# Mutating an antibody Fv against the scorpion toxin RjAa16

The target was the putative alpha-neurotoxin RjAa16 from Rhopalurus junceus: KEGYPVDWGNCKYECMSDAYCKDLCVDRKAKSGYCYKLNWFCYCEGLPDDSPIKTNGHCRPGGRRK

The starting design was this antibody Fv: VH: QVQLQESGPGLVKPSETLSLTCTVSGGDFDFSSYRWGWIRQPPGKGLEWIGSINRRGLTFYNPSLKSRVTISVDTSKNQFSLKMNSMTAADTAVYYCARGAYEDDDDNPDPVPRYFDYWGQGTLVTVSS VL: QSALTQPPSVSGAPGQRVAISCTGSSAKIGAGTYFHWYQQLPRTAPKLLIYGNDKRPSGVPDRFSGSQSGTSASLVITGLQPEDEADYFCQSWLSNVNLFVFGTGTKVTVL

Computed backbone of the complex, before any changes:
């Protein structure tokens, strides 16, 4: 599957370069990834079906804390 | 609620480096969704975005200033900082730090709205020969 | 030159309606661009007044409203009050170049 990878708060990863997003996406077992230059978030292609991607729900700015 | 406070010298000599720090209190600095920004306003003039940084250290710079600006973050102190090299009289301004937020929803609109929802009180920096 | 142009000043009597335009340069402002507004009271920091074209943060009175059309935006103040005398700035984020731009600013005078 493809989509925007997210952290624990359902927040997308901001980017400035395709290399950063490719590394992020490969670390998540995707085939590829890039920095989408219309919104500047990382987008992954070929992710495992159970990999968390942006879905319904807001990014929670007050999200997880340790 | 979140509060931002600028600190640093109010007087800088020409050709020297401005160094400012913004301290963030009220608990929201941990969130990766914010861009922490620096904006300046010359006396009697409008607002100019200098640059921003997120908590992961990703920087965003105004291209007109990028060659002499460095923004950094210290998440352990809830601080982010501005350094601006080669100051001139034209850089005399009130310098603000501000929290950059965006509206996010299920459909992920493109482009997203990005704005500054909380501002520090500002600090005047005078460049005097 | 700013990508967002505002009239330098507007004025109105107490209780009246004023409108402030924010006109985008067609070369720099794309369709679907969002506009935000800030109020700057004398000798204070800007304060977010309107975001996402037409949304008010908590605590902003409903006499302030915003709208967008094409590459331009408008801030409307109804029931003008003496405390509304301030500078008002529009702002956008230009997604294609990842750049924050502020409008030229408008001074509102209450007569």
């Amino acid at each position: 599957k493809e989509g925007y990878p997210v952290d624990w708060g359902n927040c997308k990863y901001e980017c400035m370069s395709d290399a950063y997003c490719k590394d992020l996406c490969v670390d998540r077992k995707a085939k590829s990834g890039y920095c989408y230059k219309l919104n500047w978030f990382c987008y992954c292609e070929g992710l495992p079906d159970d990999s968390p991607i942006k879905t319904n729900g807001h990014c929670r700015p007050g999200g997880r804390r340790k | 609620q979140v509060q931002l406070q600028e600190s640093g010298p109010g007087l800088v000599k020409p050709s020297e480096t401005l160094s400012l720090t913004c301290t963030v209190s009220g608990g929201d600095f941990d969130f990766s969704s914010y861009r922490w920004g620096w904006i300046r306003q010359p006396p009697g003039k409008g607002l100019e975005w200098i640059g921003s940084i997120n908590r992961r250290g990703l920087t965003f710079y105004n291209p007109s200033l990028k060659s002499r600006v460095t923004i950094s973050v210290d998440t352990s102190k809830n601080q982010f900082s501005l350094k601006m090299n080669s100051m001139t009289a034209a850089d005399t301004a009130v310098y603000y730090c501000a929290r950059g937020a965006y509206e996010d929803d299920d459909d992920n609109p493109d482009p997203v709205p990005r704005y500054f929802d909380y501002w520090g009180q500002g600090t005047l920096v005078t460049v005097s020969s | 030159q700013s990508a967002l142009t505002q009239p330098p000043s507007v004025s109105g009597a107490p209780g009246q309606r004023v409108a402030i335009s924010c006109t985008g340069s067609s070369a720099k402002i794309g369709a679907g661009t969002y506009f935000h507004w800030y109020q700057q009271l004398p000798r204070t920091a800007p304060k977010l007044l309107i975001y996402g074209n037409d949304k008010r943060p908590s605590g902003v009175p409903d006499r302030f409203s915003g709208s967008q059309s094409g590459t331009s935006a408008s801030l409307v103040i109804t029931g003008l009050q003496p405390e509304d005398e301030a500078d008002y700035f529009c702002q956008s984020w230009l997604s294609n170049v990842n750049l924050f731009v502020f409008g030229t600013g408008t001074k509102v005078t209450v007569l």

The site was made mostly of target loops, along with strand residues such as W40 and F41. In the starting model, heavy chain (HC) CDR-H1 lay near D7 and P61, and CDR-H2 covered Y13 to M16. The long, acidic CDR-H3 reached K12, K54 and C59, while light chain (LC) CDR-L3 sat against L38 to W40. Antibody residues carry an HC or LC label, unlabelled residues belong to the target, and numbering is sequential along each chain.

All structures and changes in binding here were computed, with nothing measured at the bench. Each design was compared with the parent sequence, meaning the best one up to that point.

## HC L58A / LC N98Q

This pair was predicted to be tolerated, with no clear gain, and was not kept. HC L58 in CDR-H2 had rested against E14, C15 and M16, whereas the small alanine met Y20. The longer LC Q98 in CDR-L3 held on to W40 and also reached M16. HC R56 gained a salt bridge to D27, but hydrogen bonds to L38 and N39 disappeared, so gains and losses may have cancelled.

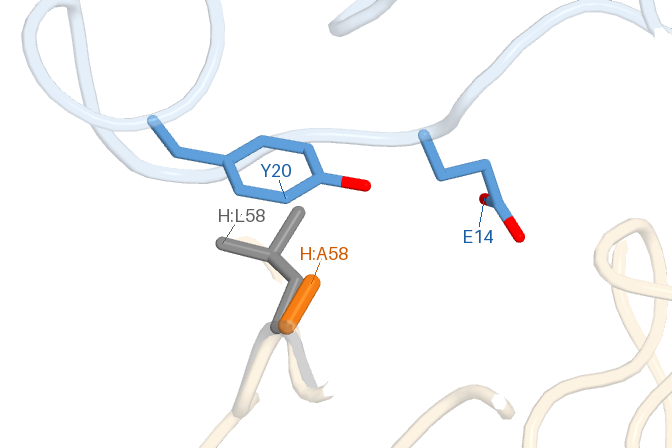
HC L58A near target E14 and Y20, with the old binder laid onto the new pose, the old side chain gray, the new one orange and target residues blue. Each close-up shows one of several predicted models, with close polar atoms joined by dashes; the text counts only contacts that most of the models share.

## HC D106H / LC G30E

The design outperformed the parent sequence in silico, and both mutations were carried forward. HC D106 in CDR-H3 had leaned on N56, while histidine only grazed K12 and the stretch from K54 to G57. LC position 30 in CDR-L1 made no lasting target contact with either residue. These contacts do not explain the gain, and neither mutation can be credited alone.

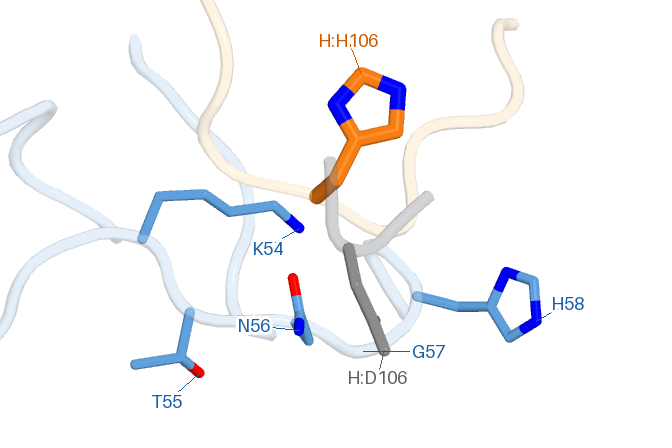
HC D106H beside target K54, T55, N56, G57 and H58.

## HC G100L

Leucine here was expected to help, and this design became the parent sequence. Neither residue at this position near the base of CDR-H3 had a steady hold on the target, but the surroundings shifted. P61 passed from HC F31 and HC Y34 to HC S33 and HC R55, and HC N54 gained a hydrogen bond to E14. Replacing a flexible glycine with a bulky side chain may have braced the loops in a more favorable arrangement.

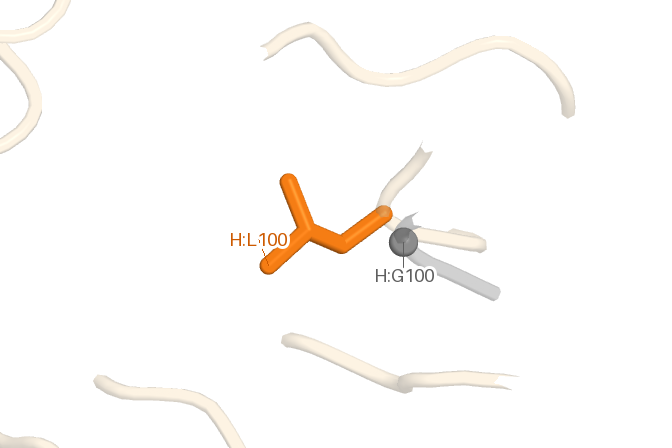
HC G100L, with no target residue close enough to be drawn.

## HC N54S / HC R55P

These CDR-H2 mutations were predicted to be damaging and were dropped. HC N54 had hydrogen bonded to E14, and HC R55 had lain against C11 and P61. Serine and proline merely brushed E14. The neighboring HC R56 also lost its hydrogen bonds to the backbone of C11 and K12, suggesting that the shorter side chains, or proline's rigid backbone, unsettled the loop.

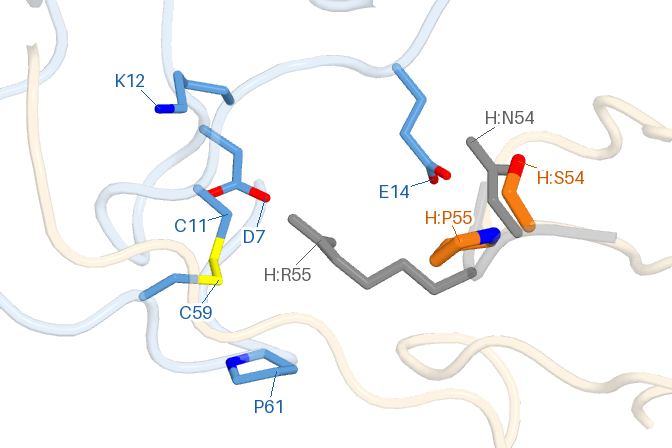
HC N54S and HC R55P with target D7, C11, K12, E14, C59 and P61.

## HC R114Y / LC S95D

This design scored far below the parent sequence and was discarded. HC R114 in CDR-H3, which began in a salt bridge with E14, was by now hydrogen bonding to the backbone of N39. LC S95 in CDR-L3 touched L38 and bonded to W40 through its backbone. The mutant could not be placed reliably on the target, so its contacts are unknown. Losing arginine's hydrogen bond or putting a charge beside the nonpolar L38 could each have contributed.

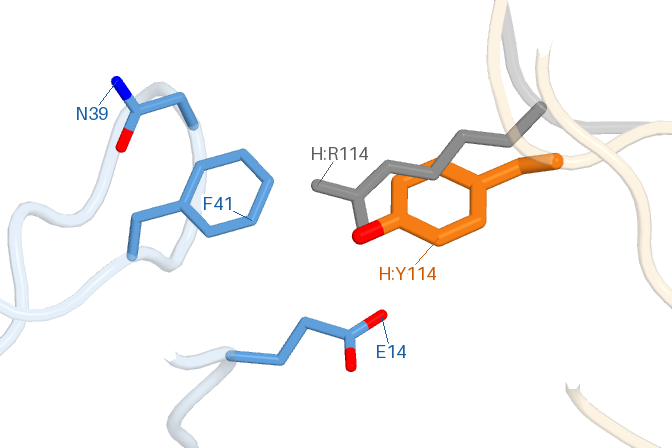
HC R114Y, laid onto the earlier design's pose, with target E14, N39 and F41.

## HC R56E / HC F60W

The parent sequence stayed in place, as this CDR-H2 pair was expected to hurt. HC R56 had formed a salt bridge with D7, hydrogen bonded to the backbone of C11 and K12, and rested on Y13. Glutamate gave all of that up for a faint contact with Y20. HC W60 kept the phenylalanine's contacts with E14 and M16 but lost C15. The charge reversal seems the likelier cause, since glutamate would repel D7 and cannot donate hydrogen bonds to backbone carbonyls.

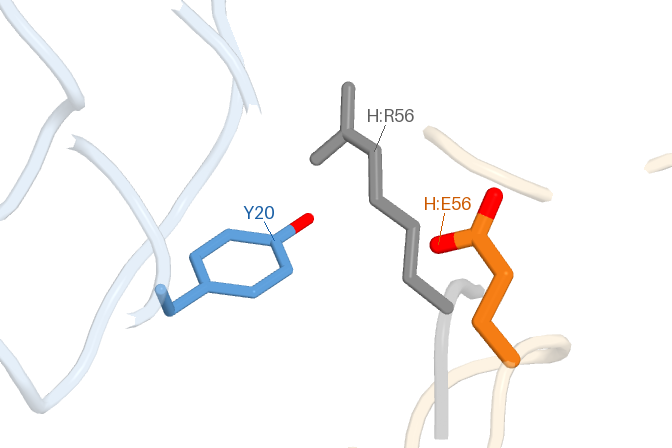
HC R56E near target Y20, with the old binder laid onto the new pose.

## HC R55Q / HC P111R

The combination underperformed in silico and was set aside. HC Q55 left the arginine's place against C11 and P61 and only skimmed E14, much as proline had. In CDR-H3, HC R111 preserved the proline's contact with L38. Elsewhere that loop picked up contacts with Y4, K12 and F41 but lost backbone hydrogen bonds to G57 and C59. Either the uncovered patch or the rearranged loop could account for the decline.

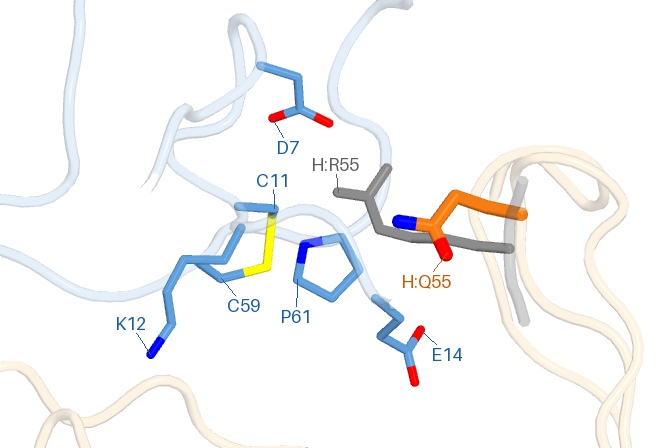
HC R55Q with target D7, C11, K12, E14, C59 and P61.

## HC R114N

On its own, this mutation was predicted to be severely damaging, and it was rejected. The arginine had reached the backbone of N39, and with asparagine the model again found no dependable binding position. Asparagine can donate hydrogen bonds but is much shorter and uncharged. Since the tyrosine design also fared poorly, arginine's combination of reach and positive charge probably mattered here.

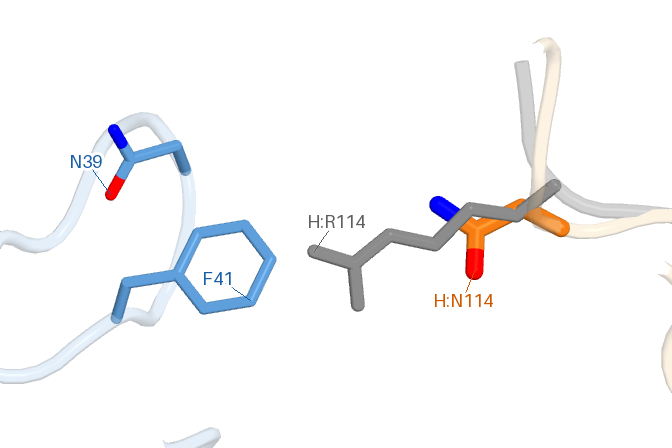
HC R114N, laid onto the earlier design's pose, with target N39 and F41.

## HC D107E / LC W93F

Together these mutations were expected to hurt a great deal, and neither was kept. HC E107 in CDR-H3 reproduced the aspartate's contacts with K54 and T55 and its backbone hydrogen bond to N56. In CDR-L3, LC W93 had spanned N39 and W40, but the smaller phenylalanine reached only W40. HC R35 also stopped leaning on E14. The reduced aromatic surface is a plausible culprit, though the visible changes were modest for so large a drop.

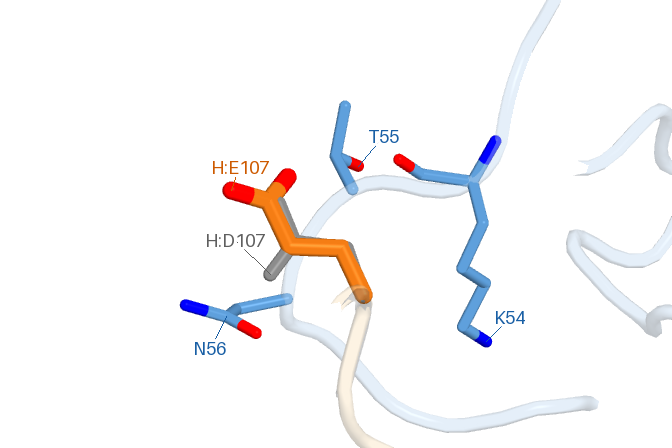
HC D107E beside target K54, T55 and N56.

## HC R56K / LC W93F

This pairing also fell far below the parent sequence in silico and was abandoned. HC K56 stayed against Y13 but lost the arginine's bonds to D7, C11 and K12. Lysine keeps the charge but lacks the broad guanidinium group that can serve several acceptors at once. LC F93 again lost N39. Its presence in both of these steep declines cast suspicion on it, although it was never tested alone.

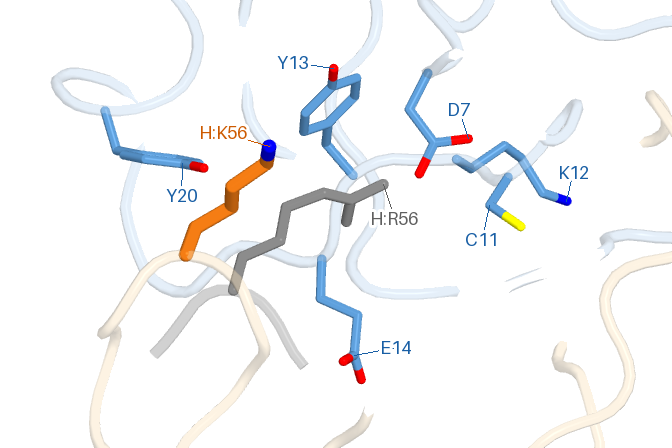
HC R56K with target D7, C11, K12, Y13, E14 and Y20.

## HC F60Y / LC N96W

These mutations were predicted to be tolerated but brought no advantage, so the parent sequence stood. HC Y60 kept C15 and M16 while losing E14, suggesting that an aromatic ring with an added hydroxyl still suited this sulfur-containing patch. LC position 96 in CDR-L3 remained at the fringe of K37 and W40, where tryptophan found no more to hold than asparagine had.

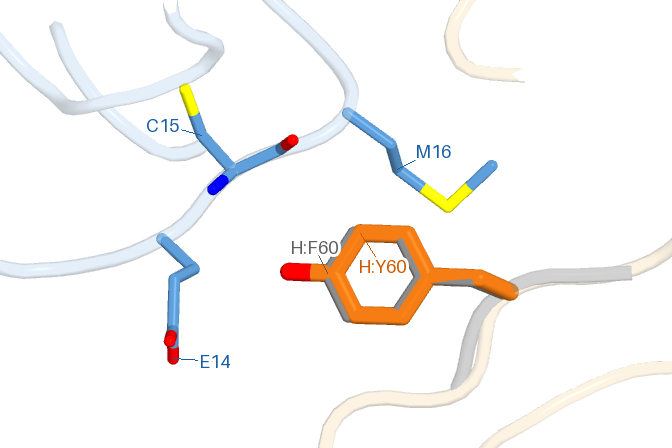
HC F60Y with target E14, C15 and M16.

## LC T33S

Serine scored level with the parent sequence and was not adopted. Neither residue at this CDR-L1 position made a stable target contact, so removing a methyl group probably had little to disturb.

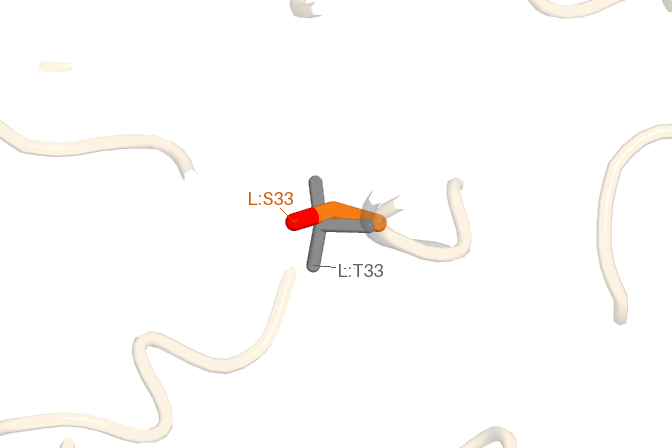
LC T33S, with no target residue near enough to show.

## HC D28T / LC N98S

No real change was expected from this pair, and it was left behind. HC position 28 in CDR-H1 stayed out of steady contact with the target. LC S98 rested against W40 as asparagine had. Glutamine had done so too, suggesting that this spot accepted polar side chains of several lengths.

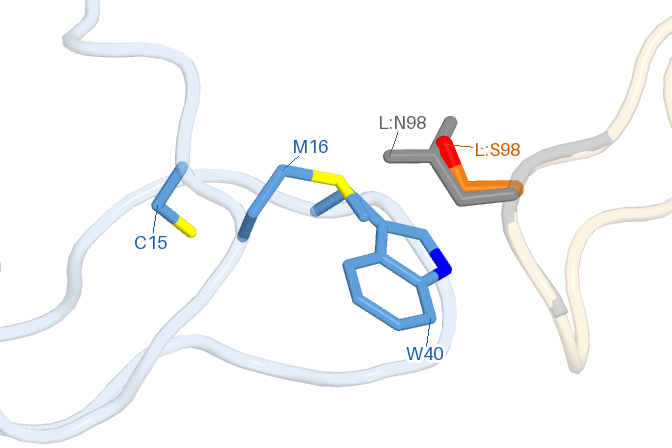
LC N98S near target C15, M16 and W40.

## HC D107T / HC D110V

This CDR-H3 design scored below the parent sequence and was not retained. HC T107 kept the contacts with K54, T55 and N56 and added a hydrogen bond to N56. HC V110, like the aspartate, was only loosely associated with N39, and it also grazed L38. Between them, HC P109 lost its backbone hydrogen bond to N39. The branched side chains may have altered the loop's shape, and removing negative charge near a lysine-rich surface may have outweighed the new bond.

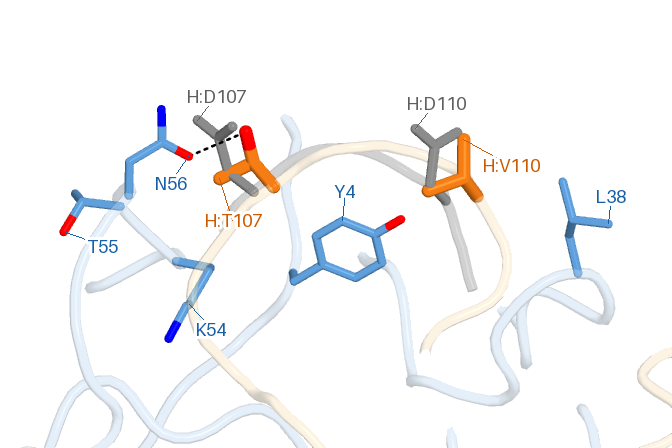
HC D107T and HC D110V with target Y4, L38, K54, T55 and N56.

## HC S33A

Alanine was predicted to be neutral, leaving the parent sequence unchanged. It sat against P61 just as this CDR-H1 serine had, so the hydroxyl appeared dispensable. HC D105 lost some contact with H58 at no evident cost.

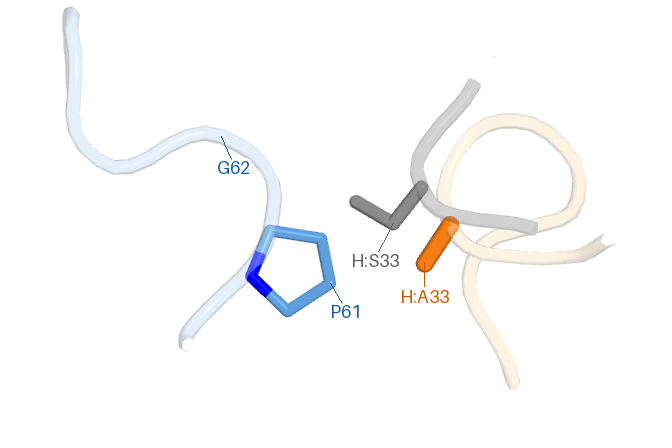
HC S33A beside target P61 and G62.

## HC N54Y / HC D105S

The design underperformed the parent sequence in silico and went no further. HC Y54 lay against E14 instead of hydrogen bonding to it. In CDR-H3, HC S105 preserved the backbone pairing with G57 but lost the aspartate's hydrogen bond and close fit with H58. HC R55 also left P61, and HC R56 lost its bond to C11. New nonpolar contacts from HC L58 and HC F60 apparently did not make up for these losses.

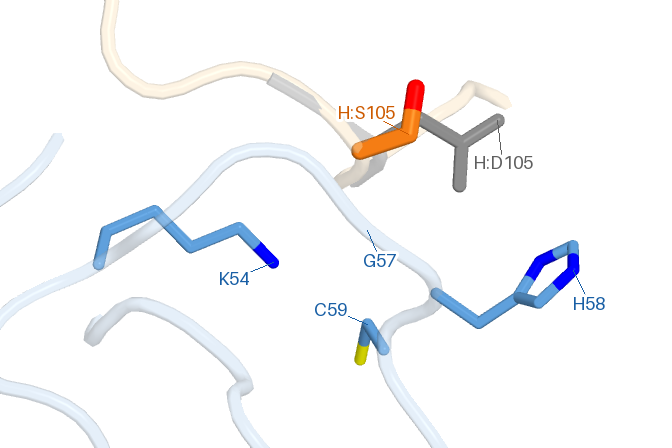
HC D105S with target K54, G57, H58 and C59.

## HC R56K / HC P109K

The paired lysines were expected to hurt and were not carried forward. This time HC K56 retained both D7 and Y13, but it still missed the backbone of C11 and K12. HC P109 in CDR-H3 had rested on Y36 and bonded to N39 through its backbone. Lysine there traded the N39 bond for hydrogen bonds to the target's Y34 and Y36 and a contact with Y43. Those additions may have been outweighed by the loss of arginine's bonds or proline's rigidity.

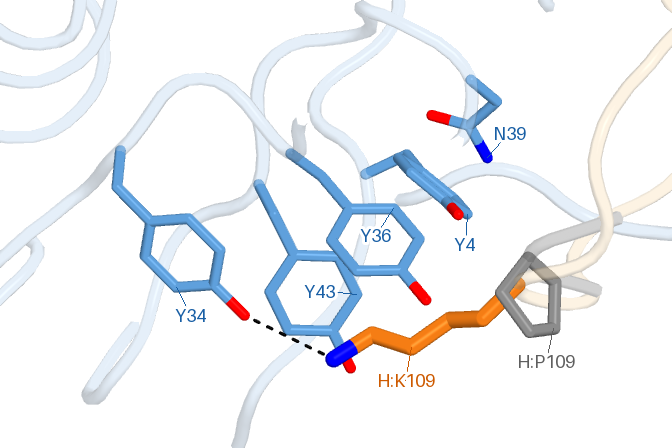
HC P109K with target Y4, Y34, Y36, N39 and Y43.

## HC R55F / LC V97F

This pair was predicted to be advantageous, and both mutations entered the parent sequence. HC F55 kept the arginine's contacts with C11 and P61, which proline and glutamine had lost. A flat, nonpolar ring plausibly suited that cysteine and proline surface. LC F97 in CDR-L3, like valine, only brushed W40, and HC N54 went from hydrogen bonding with E14 to simply touching it. The contacts point toward HC F55, but no design separated the two mutations.

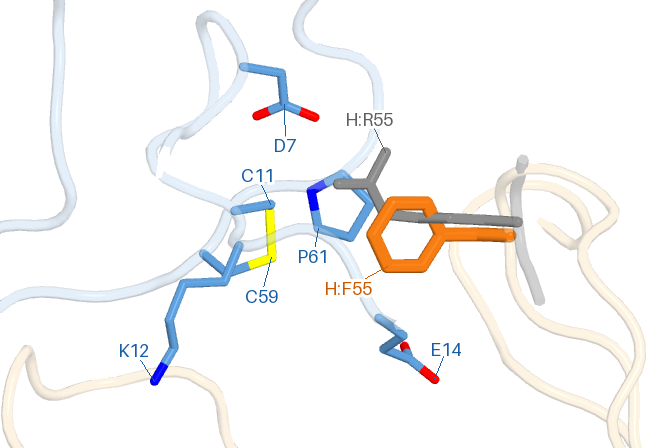
HC R55F with target D7, C11, K12, E14, C59 and P61.

## The final design

The best design combined HC R55F, HC G100L and HC D106H with LC G30E and LC V97F. It far outperformed the starting design in silico, and its interface was modelled with confidence.

Its sequence was: VH: QVQLQESGPGLVKPSETLSLTCTVSGGDFDFSSYRWGWIRQPPGKGLEWIGSINFRGLTFYNPSLKSRVTISVDTSKNQFSLKMNSMTAADTAVYYCARLAYEDDHDNPDPVPRYFDYWGQGTLVTVSS VL: QSALTQPPSVSGAPGQRVAISCTGSSAKIEAGTYFHWYQQLPRTAPKLLIYGNDKRPSGVPDRFSGSQSGTSASLVITGLQPEDEADYFCQSWLSNFNLFVFGTGTKVTVL

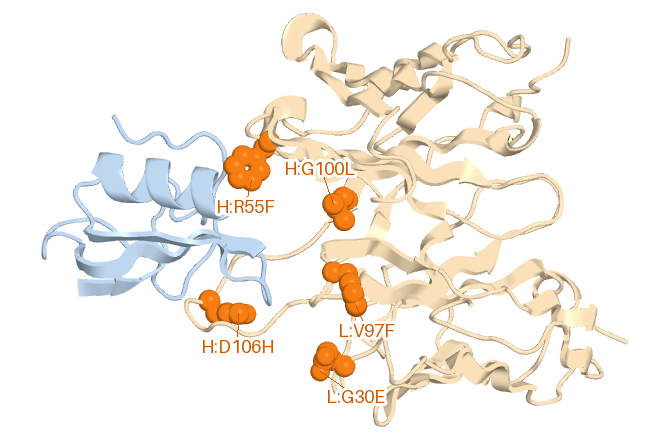
The final complex, with the target pale blue, the binder pale orange and side chains that differ from the start as orange spheres.

## What RjAa16 wants from a binder

The predictions favored arginine at HC 56, to engage D7 and the backbone of C11 and K12, and at HC 114, to reach the backbone of N39. They also favored a broad side chain such as phenylalanine at HC 55 over C11 and P61, an aromatic ring at HC 60 against M16, and tryptophan at LC 93 across N39 and W40. Of these, only HC 114 was tested in isolation.

In CDR-H3, the preferred models had leucine at HC 100, prolines at HC 109 and HC 111 against Y36 and L38, and aspartates at HC 105 and HC 107 along K54 to H58. HC D104 formed salt bridges with K12 and K54, and HC R35 with E14, though neither was mutated.

HC 28, HC 33, LC 33, LC 96 and LC 98 appeared forgiving. The changes to avoid, by these predictions, were replacing HC R56 or HC R114, shrinking LC W93, uncovering C11 and P61, and disturbing the backbone hydrogen bonds of CDR-H3.